# An antibody Fv against a Campylobacter HicA family toxin

A loop tryptophan is the most distinctive residue of this site on a type II toxin-antitoxin HicA family toxin from Campylobacter. Nearby lie a short strand and helices bearing hydrophobic and acidic side chains.

Target sequence: MITKDNLKQVLENLGFKNKNENYVKTINNYTLLIDYKNQSINYPKEIKIHDKTTSNFSHPENFVVFECVHRLLEKGYKAEHLELEPKWNLGRDKKRW

Starting Fv: VH: EVQLQQSGGELAKPGASVKMSCKSSGYTFTDYDMHWAKQAAGAGLEWIGYIDPEDGDTAYNAAFKGKATLAADKSSSTAYMAAAALTSEDSAVYYCARLSGDDGAYWGQGTTLTVSS VL: DVLMTQAPLTLPVSLGDQASISCRSSQAYISRSGDFPLEWYLQKPGQSPALLIYKASNRASGVPDRFSGSGSGTDFTLKISRVEAEDLGVYYCFQRMQTPYTFGGGTKLEIK

Predicted complex (target, then binder):
């Protein structure tokens, strides 16, 4: 489980470079940035984010989403094919919401 | 018991139209979308579209737009799929389905359409 | 459109074996909740498809616990811990993440 306490070690293990309290890594011309000053996760603009609260430090699960994005970009997925926090009508018919 | 009972098999000539039915029971018809799928002989499943029986709203797979037309009749709890300008490539089993919520998914038994000269 | 690629296309087994079927999507959807609109169906010969798994990992009512679903992002797996004769047929994954909804190409589970 990634937490605030171990995040810096995780980022270093993943090859992020620390530049003035910003941890930065570029994968296939996509830049991932962890901004400690503002406590935000900055994803490439090509990634569609349906709920921006996935980009803050308030919930440890946000770091898990971030690690998943990192892994997919390393596998060669294009950022345009990634979407975060989609809202689906699946297990909820509109008459059951 | 949720059941979807589909109409009997159809034999059609090229250029004709058909309309098949899917009668539901055991649940409130207007509470769920009705989906349709195609399965040609020896082939996999292909999603056609859905209809919301409450207001008639539809969504179609672009591959079936202009080929298939979905309708629903609230008074008889029956969904319909019509197919026009038939060719041999329309020969398949067609299913209706109430796809999943927390209470499962239900499929009709299928309607076989054979298009031959 | 989201392409669902299943492997293997044919899976010959002996009764009692473990079986594993994979499904990979061409697009990734990542959520903190982990709920993925990915279903698994079994179609026995001459029958309609029957739901096995919904939301990637939840067994449908009445489905034996030897069936399990897992996966997230792009890679999804259906496992059968001990294959029985009633499990034979074609397995399909089905995505409802984005319209048009799409099935995988199918995996035929058969006795070798």

Numbering runs sequentially along each chain, without an antibody scheme. All structures and binding outcomes here are computer predictions, not measurements. Each design edits the running best, initially the starting Fv, and its edits carry forward only where stated.

## The CDR3 loops and CDR-L1

Heavy-chain S100D+D102R with light-chain R96I changes residues that graze target L90, G91, and W88 and L90, respectively. With these edits in place, predicted binding is weaker than for the starting Fv. No reliable pose emerges, so the cause is unresolved.

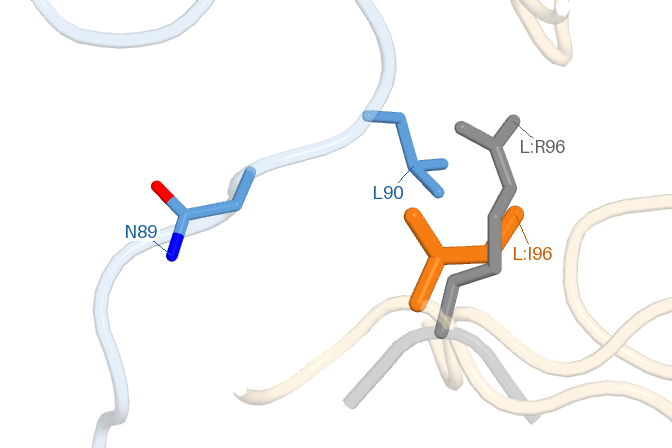
Light-chain R96I near target N89 and L90, with the old side chain gray, the new one orange and target residues blue. Each close-up shows one of several predicted models, with close polar atoms joined by dashes; only those that persist from model to model count as bonds in the text.

Heavy-chain S100V with light-chain Y29N+R96Y revisits two of those positions and replaces a CDR-L1 ring lying against target E83, P86 and W88. Following these edits, the complex shows impaired predicted binding. The pose is uncertain; losing the ring or the arginine could contribute.

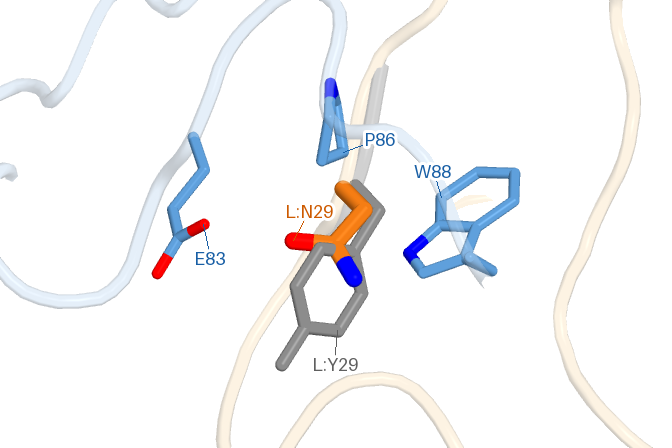
Light-chain Y29N beside target E83, P86 and W88.

## The edges near target H81 and D93

Light-chain Q27H changes a glutamine resting on target H81. The model suggests a better binder, and this becomes the running best. Histidine keeps the contact, perhaps fitting better ring against ring, although a salt bridge from heavy-chain D52 to target K94 disappears.

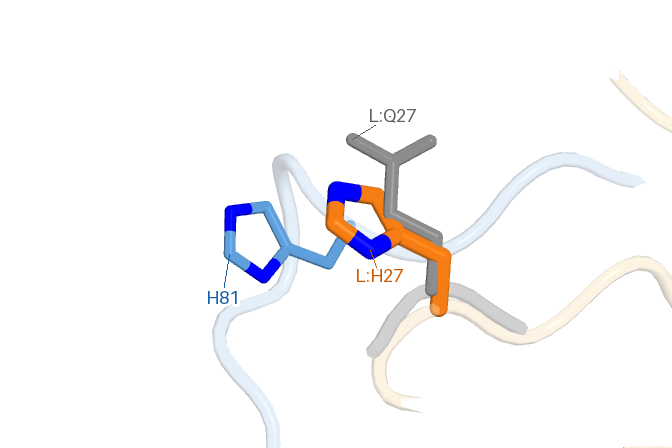
Light-chain Q27H beside target H81.

Heavy-chain D33N with light-chain F36G+Q98H alters residues that brush target G91, W88 and E83, respectively. In this variant, predicted recognition improves over the running best, and all three edits carry forward. Heavy-chain N33 and H35 hydrogen-bond to target D93, light-chain H98 bonds to target E83, and the K94 salt bridge returns. Removing a negative charge near D93 plausibly helps, but no edit is isolated.

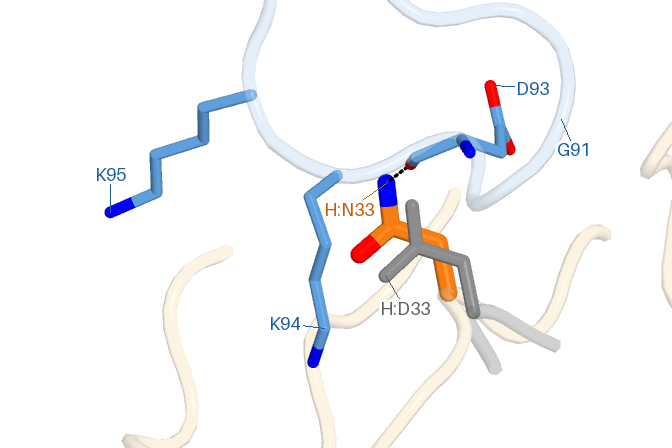
Heavy-chain D33N near target G91, D93, K94 and K95.

Heavy-chain L99Y with light-chain H27L replaces a leucine skimming target D93 and the histidine on target H81. With these in place, predicted binding is weaker than for the running best. Tyrosine gains little, while leucine reaches target H81 and E83. Losing the ring pairing may matter, as may heavy-chain H35 no longer packing against D93.

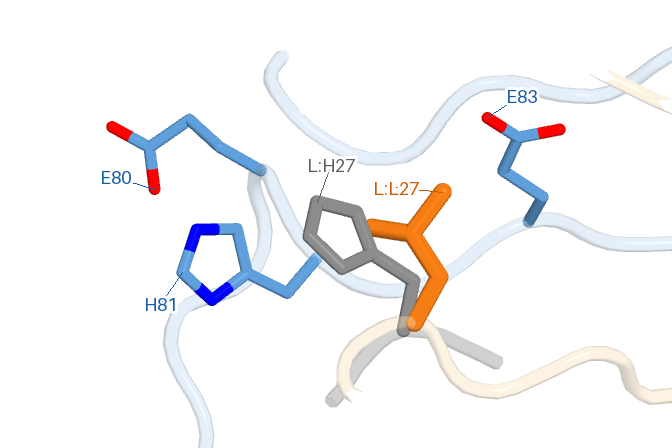
Light-chain H27L near target E80, H81 and E83.

Heavy-chain L99P with light-chain A56V changes that same CDR-H3 leucine and a CDR-L2 alanine with no lasting target contact. Following these edits, predicted binding improves, and both carry forward. Proline grazes target G91, valine makes no steady contact, and heavy-chain N33 and H35 lose contacts with target D93. The contacts do not explain the gain; proline may stiffen the loop.

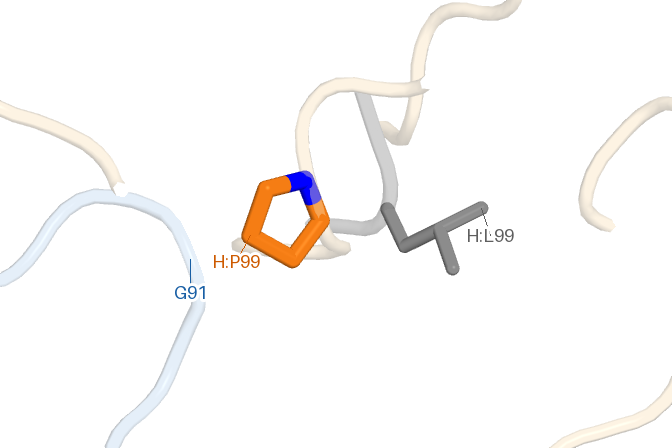
Heavy-chain L99P beside target G91.

## The acidic patch and the heavy-chain loops

Light-chain R32H replaces an arginine that forms salt bridges with target D51 and E85, hydrogen-bonds to T53, and lies against T54, E61 and V65. The prediction points to a worse binder. Histidine retains E61 and E85 but loses both salt bridges, probably because it is shorter and mostly uncharged.

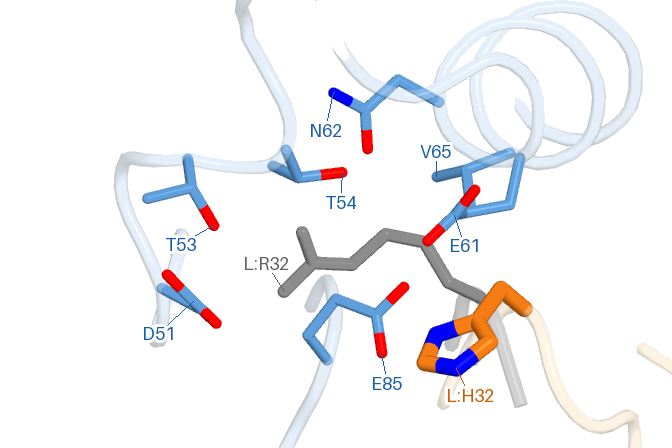
Light-chain R32H among target D51, T53, T54, E61, N62, V65 and E85.

Heavy-chain D103T changes a CDR-H3 aspartate in marginal contact with target R92. In this variant, predicted recognition is about equal to that of the running best. Threonine makes no steady contact, suggesting that this position contributes little.

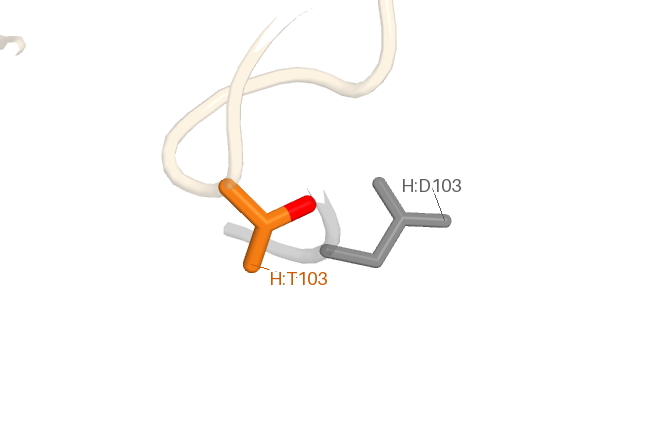
Heavy-chain D103T, with the old binder overlaid on the new pose and no target residue close enough to draw.

Heavy-chain D31E+D52W+P99G alters D31, loosely near target G91, R92, K94 and R96; D52, now without steady contact; and P99, grazing target G91. With these in place, predicted binding is about the same as for the running best. Tryptophan covers target G91 through K94, and glutamate makes a backbone hydrogen bond with target D93. Charge repulsion from D93 or a looser CDR-H3 may offset the added contact.

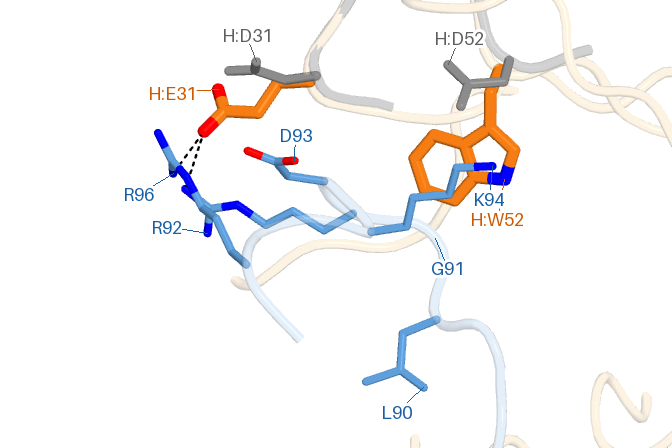
Heavy-chain D52W and D31E near target L90 through K94 and R96, with the old binder overlaid on the new pose.

Heavy-chain D52Y with light-chain A28N+R96N changes that aspartate, an alanine whose backbone pairs with target H81 and E83, and an arginine bonded to the target N89 backbone. Following these edits, predicted binding is severely impaired. No pose is dependable. Since heavy-chain position 52 has just accommodated tryptophan, the light-chain edits are likelier causes.

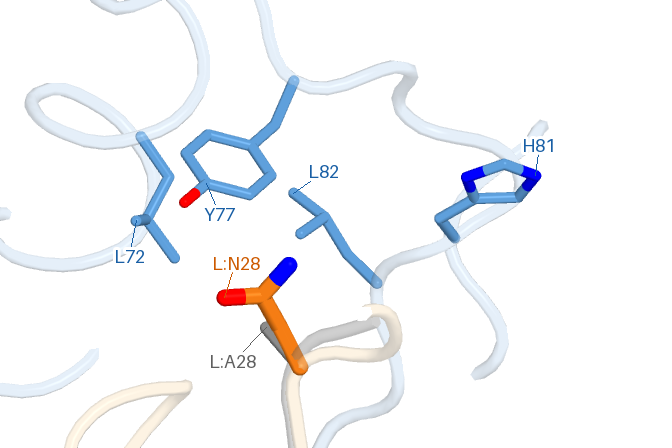
Light-chain A28N near target L72, Y77, H81 and L82.

Heavy-chain D102Q with light-chain R32N+P37F replaces an aspartate now salt-bridged to target R92, the arginine in the acidic patch, and a proline against target W88. The model indicates a far worse binder and gives no trustworthy pose. Losing light-chain R32 probably contributes, as with histidine, though the other edits may add to the cost.

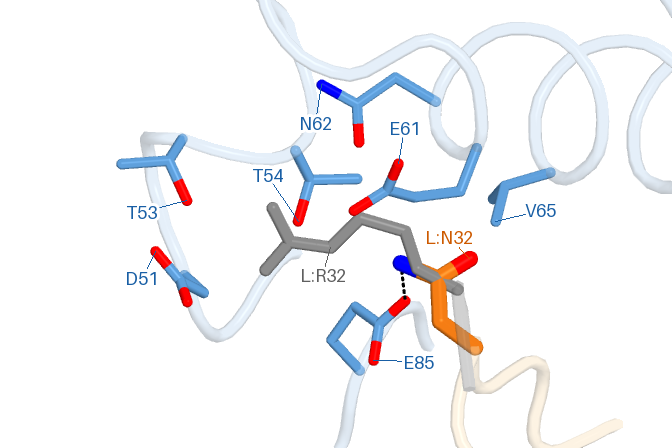
Light-chain R32N among target D51, T53, T54, E61, N62, V65 and E85.

## Around the target W88 loop and its flanks

Heavy-chain D31W with light-chain G36Y enlarges residues lightly touching the target's basic tail and W88, respectively. In this variant, predicted recognition is poorer than in the running best. The tryptophan lies against target R96 and the tyrosine against W88, so added contact does not explain the decline. Glycine may better suit the shape of CDR-L1.

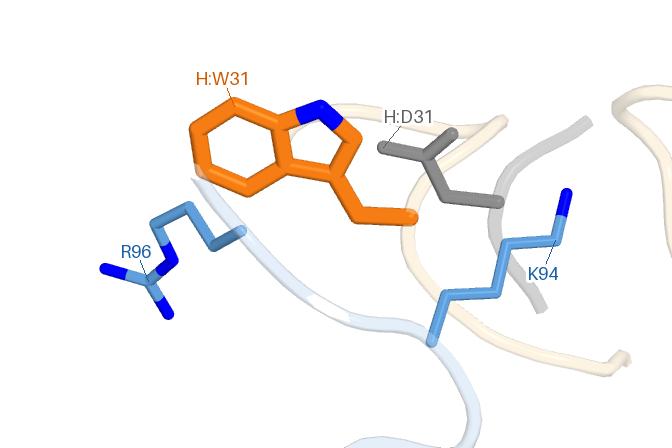
Heavy-chain D31W near target K94 and R96.

Light-chain S31N+P37I changes a serine brushing target V65 and E85, and the proline on target W88. With these in place, predicted binding is weaker than for the running best. Asparagine meets target E85, P86 and W88, and isoleucine meets W88 and L90, but the pose shifts. The larger side chains may displace the loop.

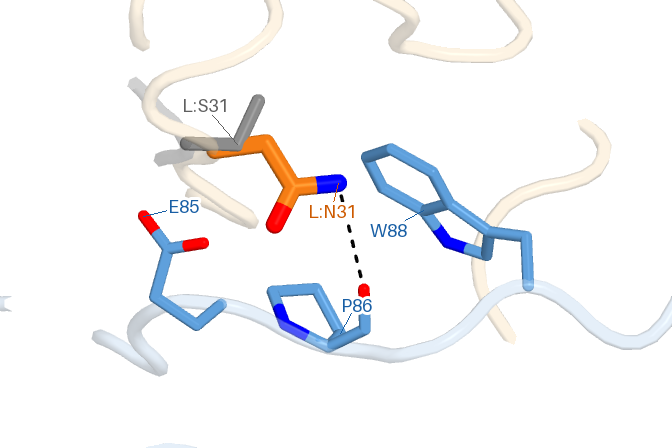
Light-chain S31N beside target E85, P86 and W88.

Heavy-chain D102G with light-chain A28L removes the partner of target R92 and enlarges the alanine paired with target H81 and E83. Following these edits, predicted binding falls sharply. No convincing pose remains; leucine may crowd the backbone pairing, though the lost salt bridge could also matter.

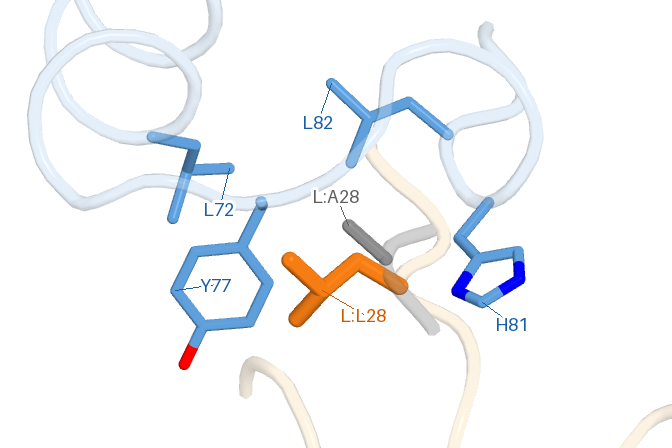
Light-chain A28L near target L72, Y77, H81 and L82.

Heavy-chain N33Y with light-chain H27Q replaces an asparagine now grazing target K95 and restores the original glutamine beside target H81. The result is predicted to be a far worse binder. Tyrosine lies against target K94 and R96, and glutamine still meets H81. Undoing the histidine's earlier gain probably contributes, but the contacts do not explain so large a drop.

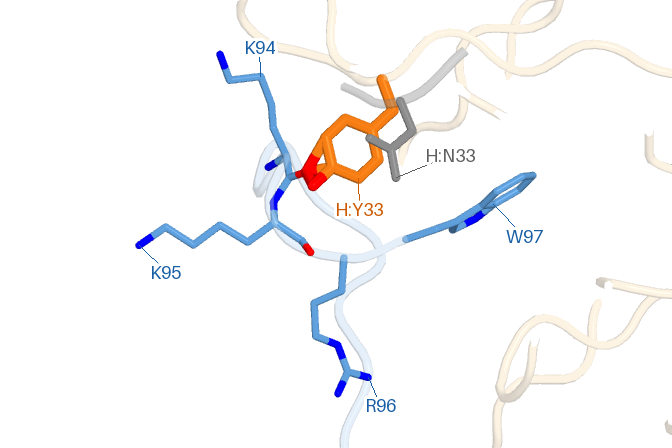
Heavy-chain N33Y near target K94, K95, R96 and W97.

## CDR-L1 along the target strand

Light-chain Y29F+S33N changes the tyrosine on target E83 and P86 and a serine without steady contact. In this variant, predicted recognition improves over the running best, and both edits carry forward. Phenylalanine keeps the same partners, and asparagine makes no lasting contact. The hydroxyl appears dispensable, but either edit could supply the gain.

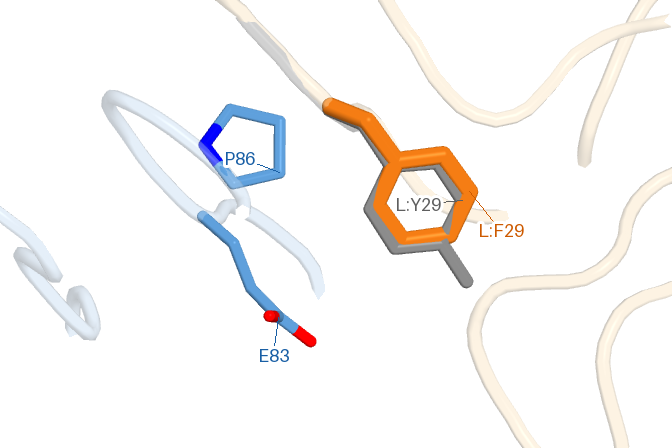
Light-chain Y29F beside target E83 and P86.

Light-chain A28Y+F29N replaces the strand-pairing alanine, now also against target L82, and the ring on target E83 and P86. With these in place, predicted binding is far weaker than for the running best. The pose is unresolved. Crowding at position 28 and losing the ring at 29 would both fit earlier designs.

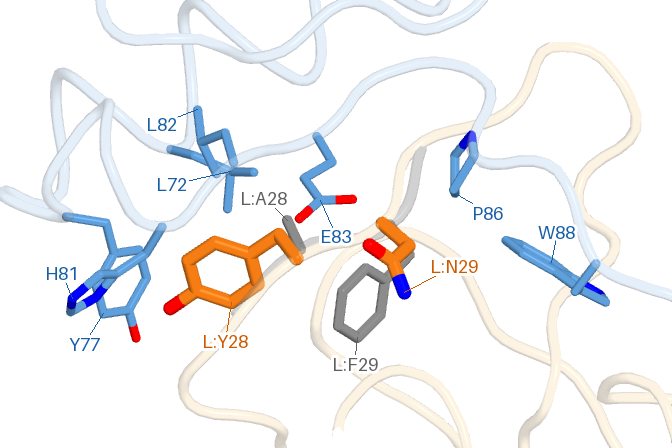
Light-chain A28Y and F29N near target L72, Y77, H81, L82, E83, P86 and W88.

Light-chain I30L+R32S changes the arginine in the acidic patch and an isoleucine that nestles against target V65, C68 and L84 while pairing its backbone with E83 and E85. Following these edits, predicted binding is greatly impaired. No reliable pose emerges. Serine cannot supply arginine's reach or charge, which probably matters; leucine's own effect is unknown.

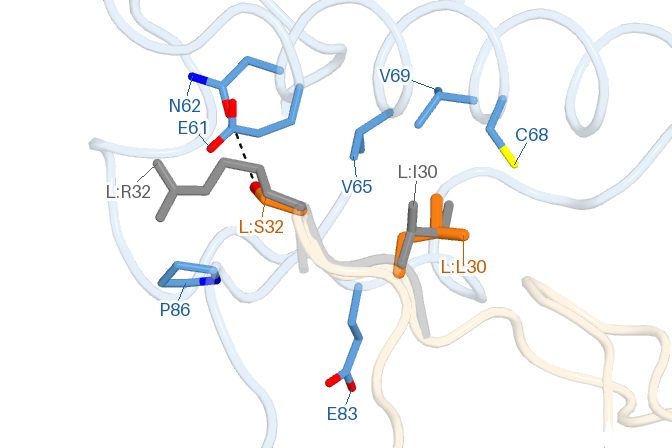
Light-chain I30L and R32S near target E61, N62, V65, C68, V69, E83 and P86.

## The whole interface

The best design overall carries heavy-chain D33N+L99P and light-chain Q27H+Y29F+S33N+F36G+A56V+Q98H. Its modelled interface is confident, and it is predicted to bind far better than the starting Fv.

Final Fv: VH: EVQLQQSGGELAKPGASVKMSCKSSGYTFTDYNMHWAKQAAGAGLEWIGYIDPEDGDTAYNAAFKGKATLAADKSSSTAYMAAAALTSEDSAVYYCARPSGDDGAYWGQGTTLTVSS VL: DVLMTQAPLTLPVSLGDQASISCRSSHAFISRNGDGPLEWYLQKPGQSPALLIYKVSNRASGVPDRFSGSGSGTDFTLKISRVEAEDLGVYYCFQRMHTPYTFGGGTKLEIK

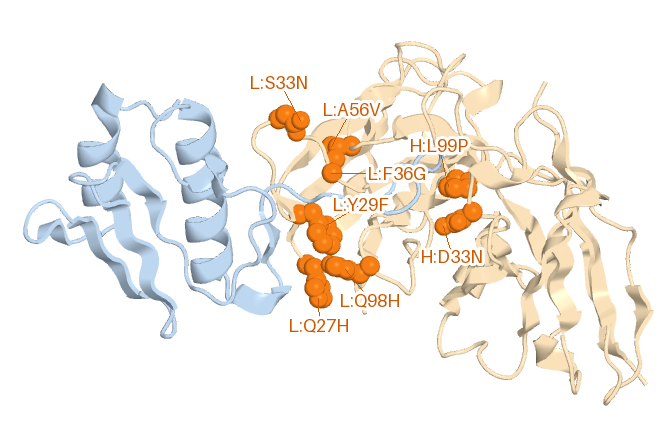
The final complex, with the target pale blue, the binder pale orange and side chains that differ from the start as orange spheres.

The predictions favor an interface carried by CDR-L1, with the backbones of light-chain 28 and 30 paired along target H81 to E85. On the light chain, they favor histidine at 27 against target H81, a small residue at 28, an aromatic ring at 29 over target P86, and arginine at 32 reaching target D51 and E85. Isoleucine at 30 fills the hydrophobic patch of target V65, C68 and L84.

Around these, light-chain P37, K55 and R96 contact target W88, light-chain H98 bonds to target E83, and the heavy chain meets target G91. Every design replacing light-chain A28, R32, P37 or R96 has weaker predicted binding, though only R32 is tested alone. The predictions argue against shortening that arginine, crowding the strand pairing, or adding bulk merely to gain contact with target W88 or the basic tail.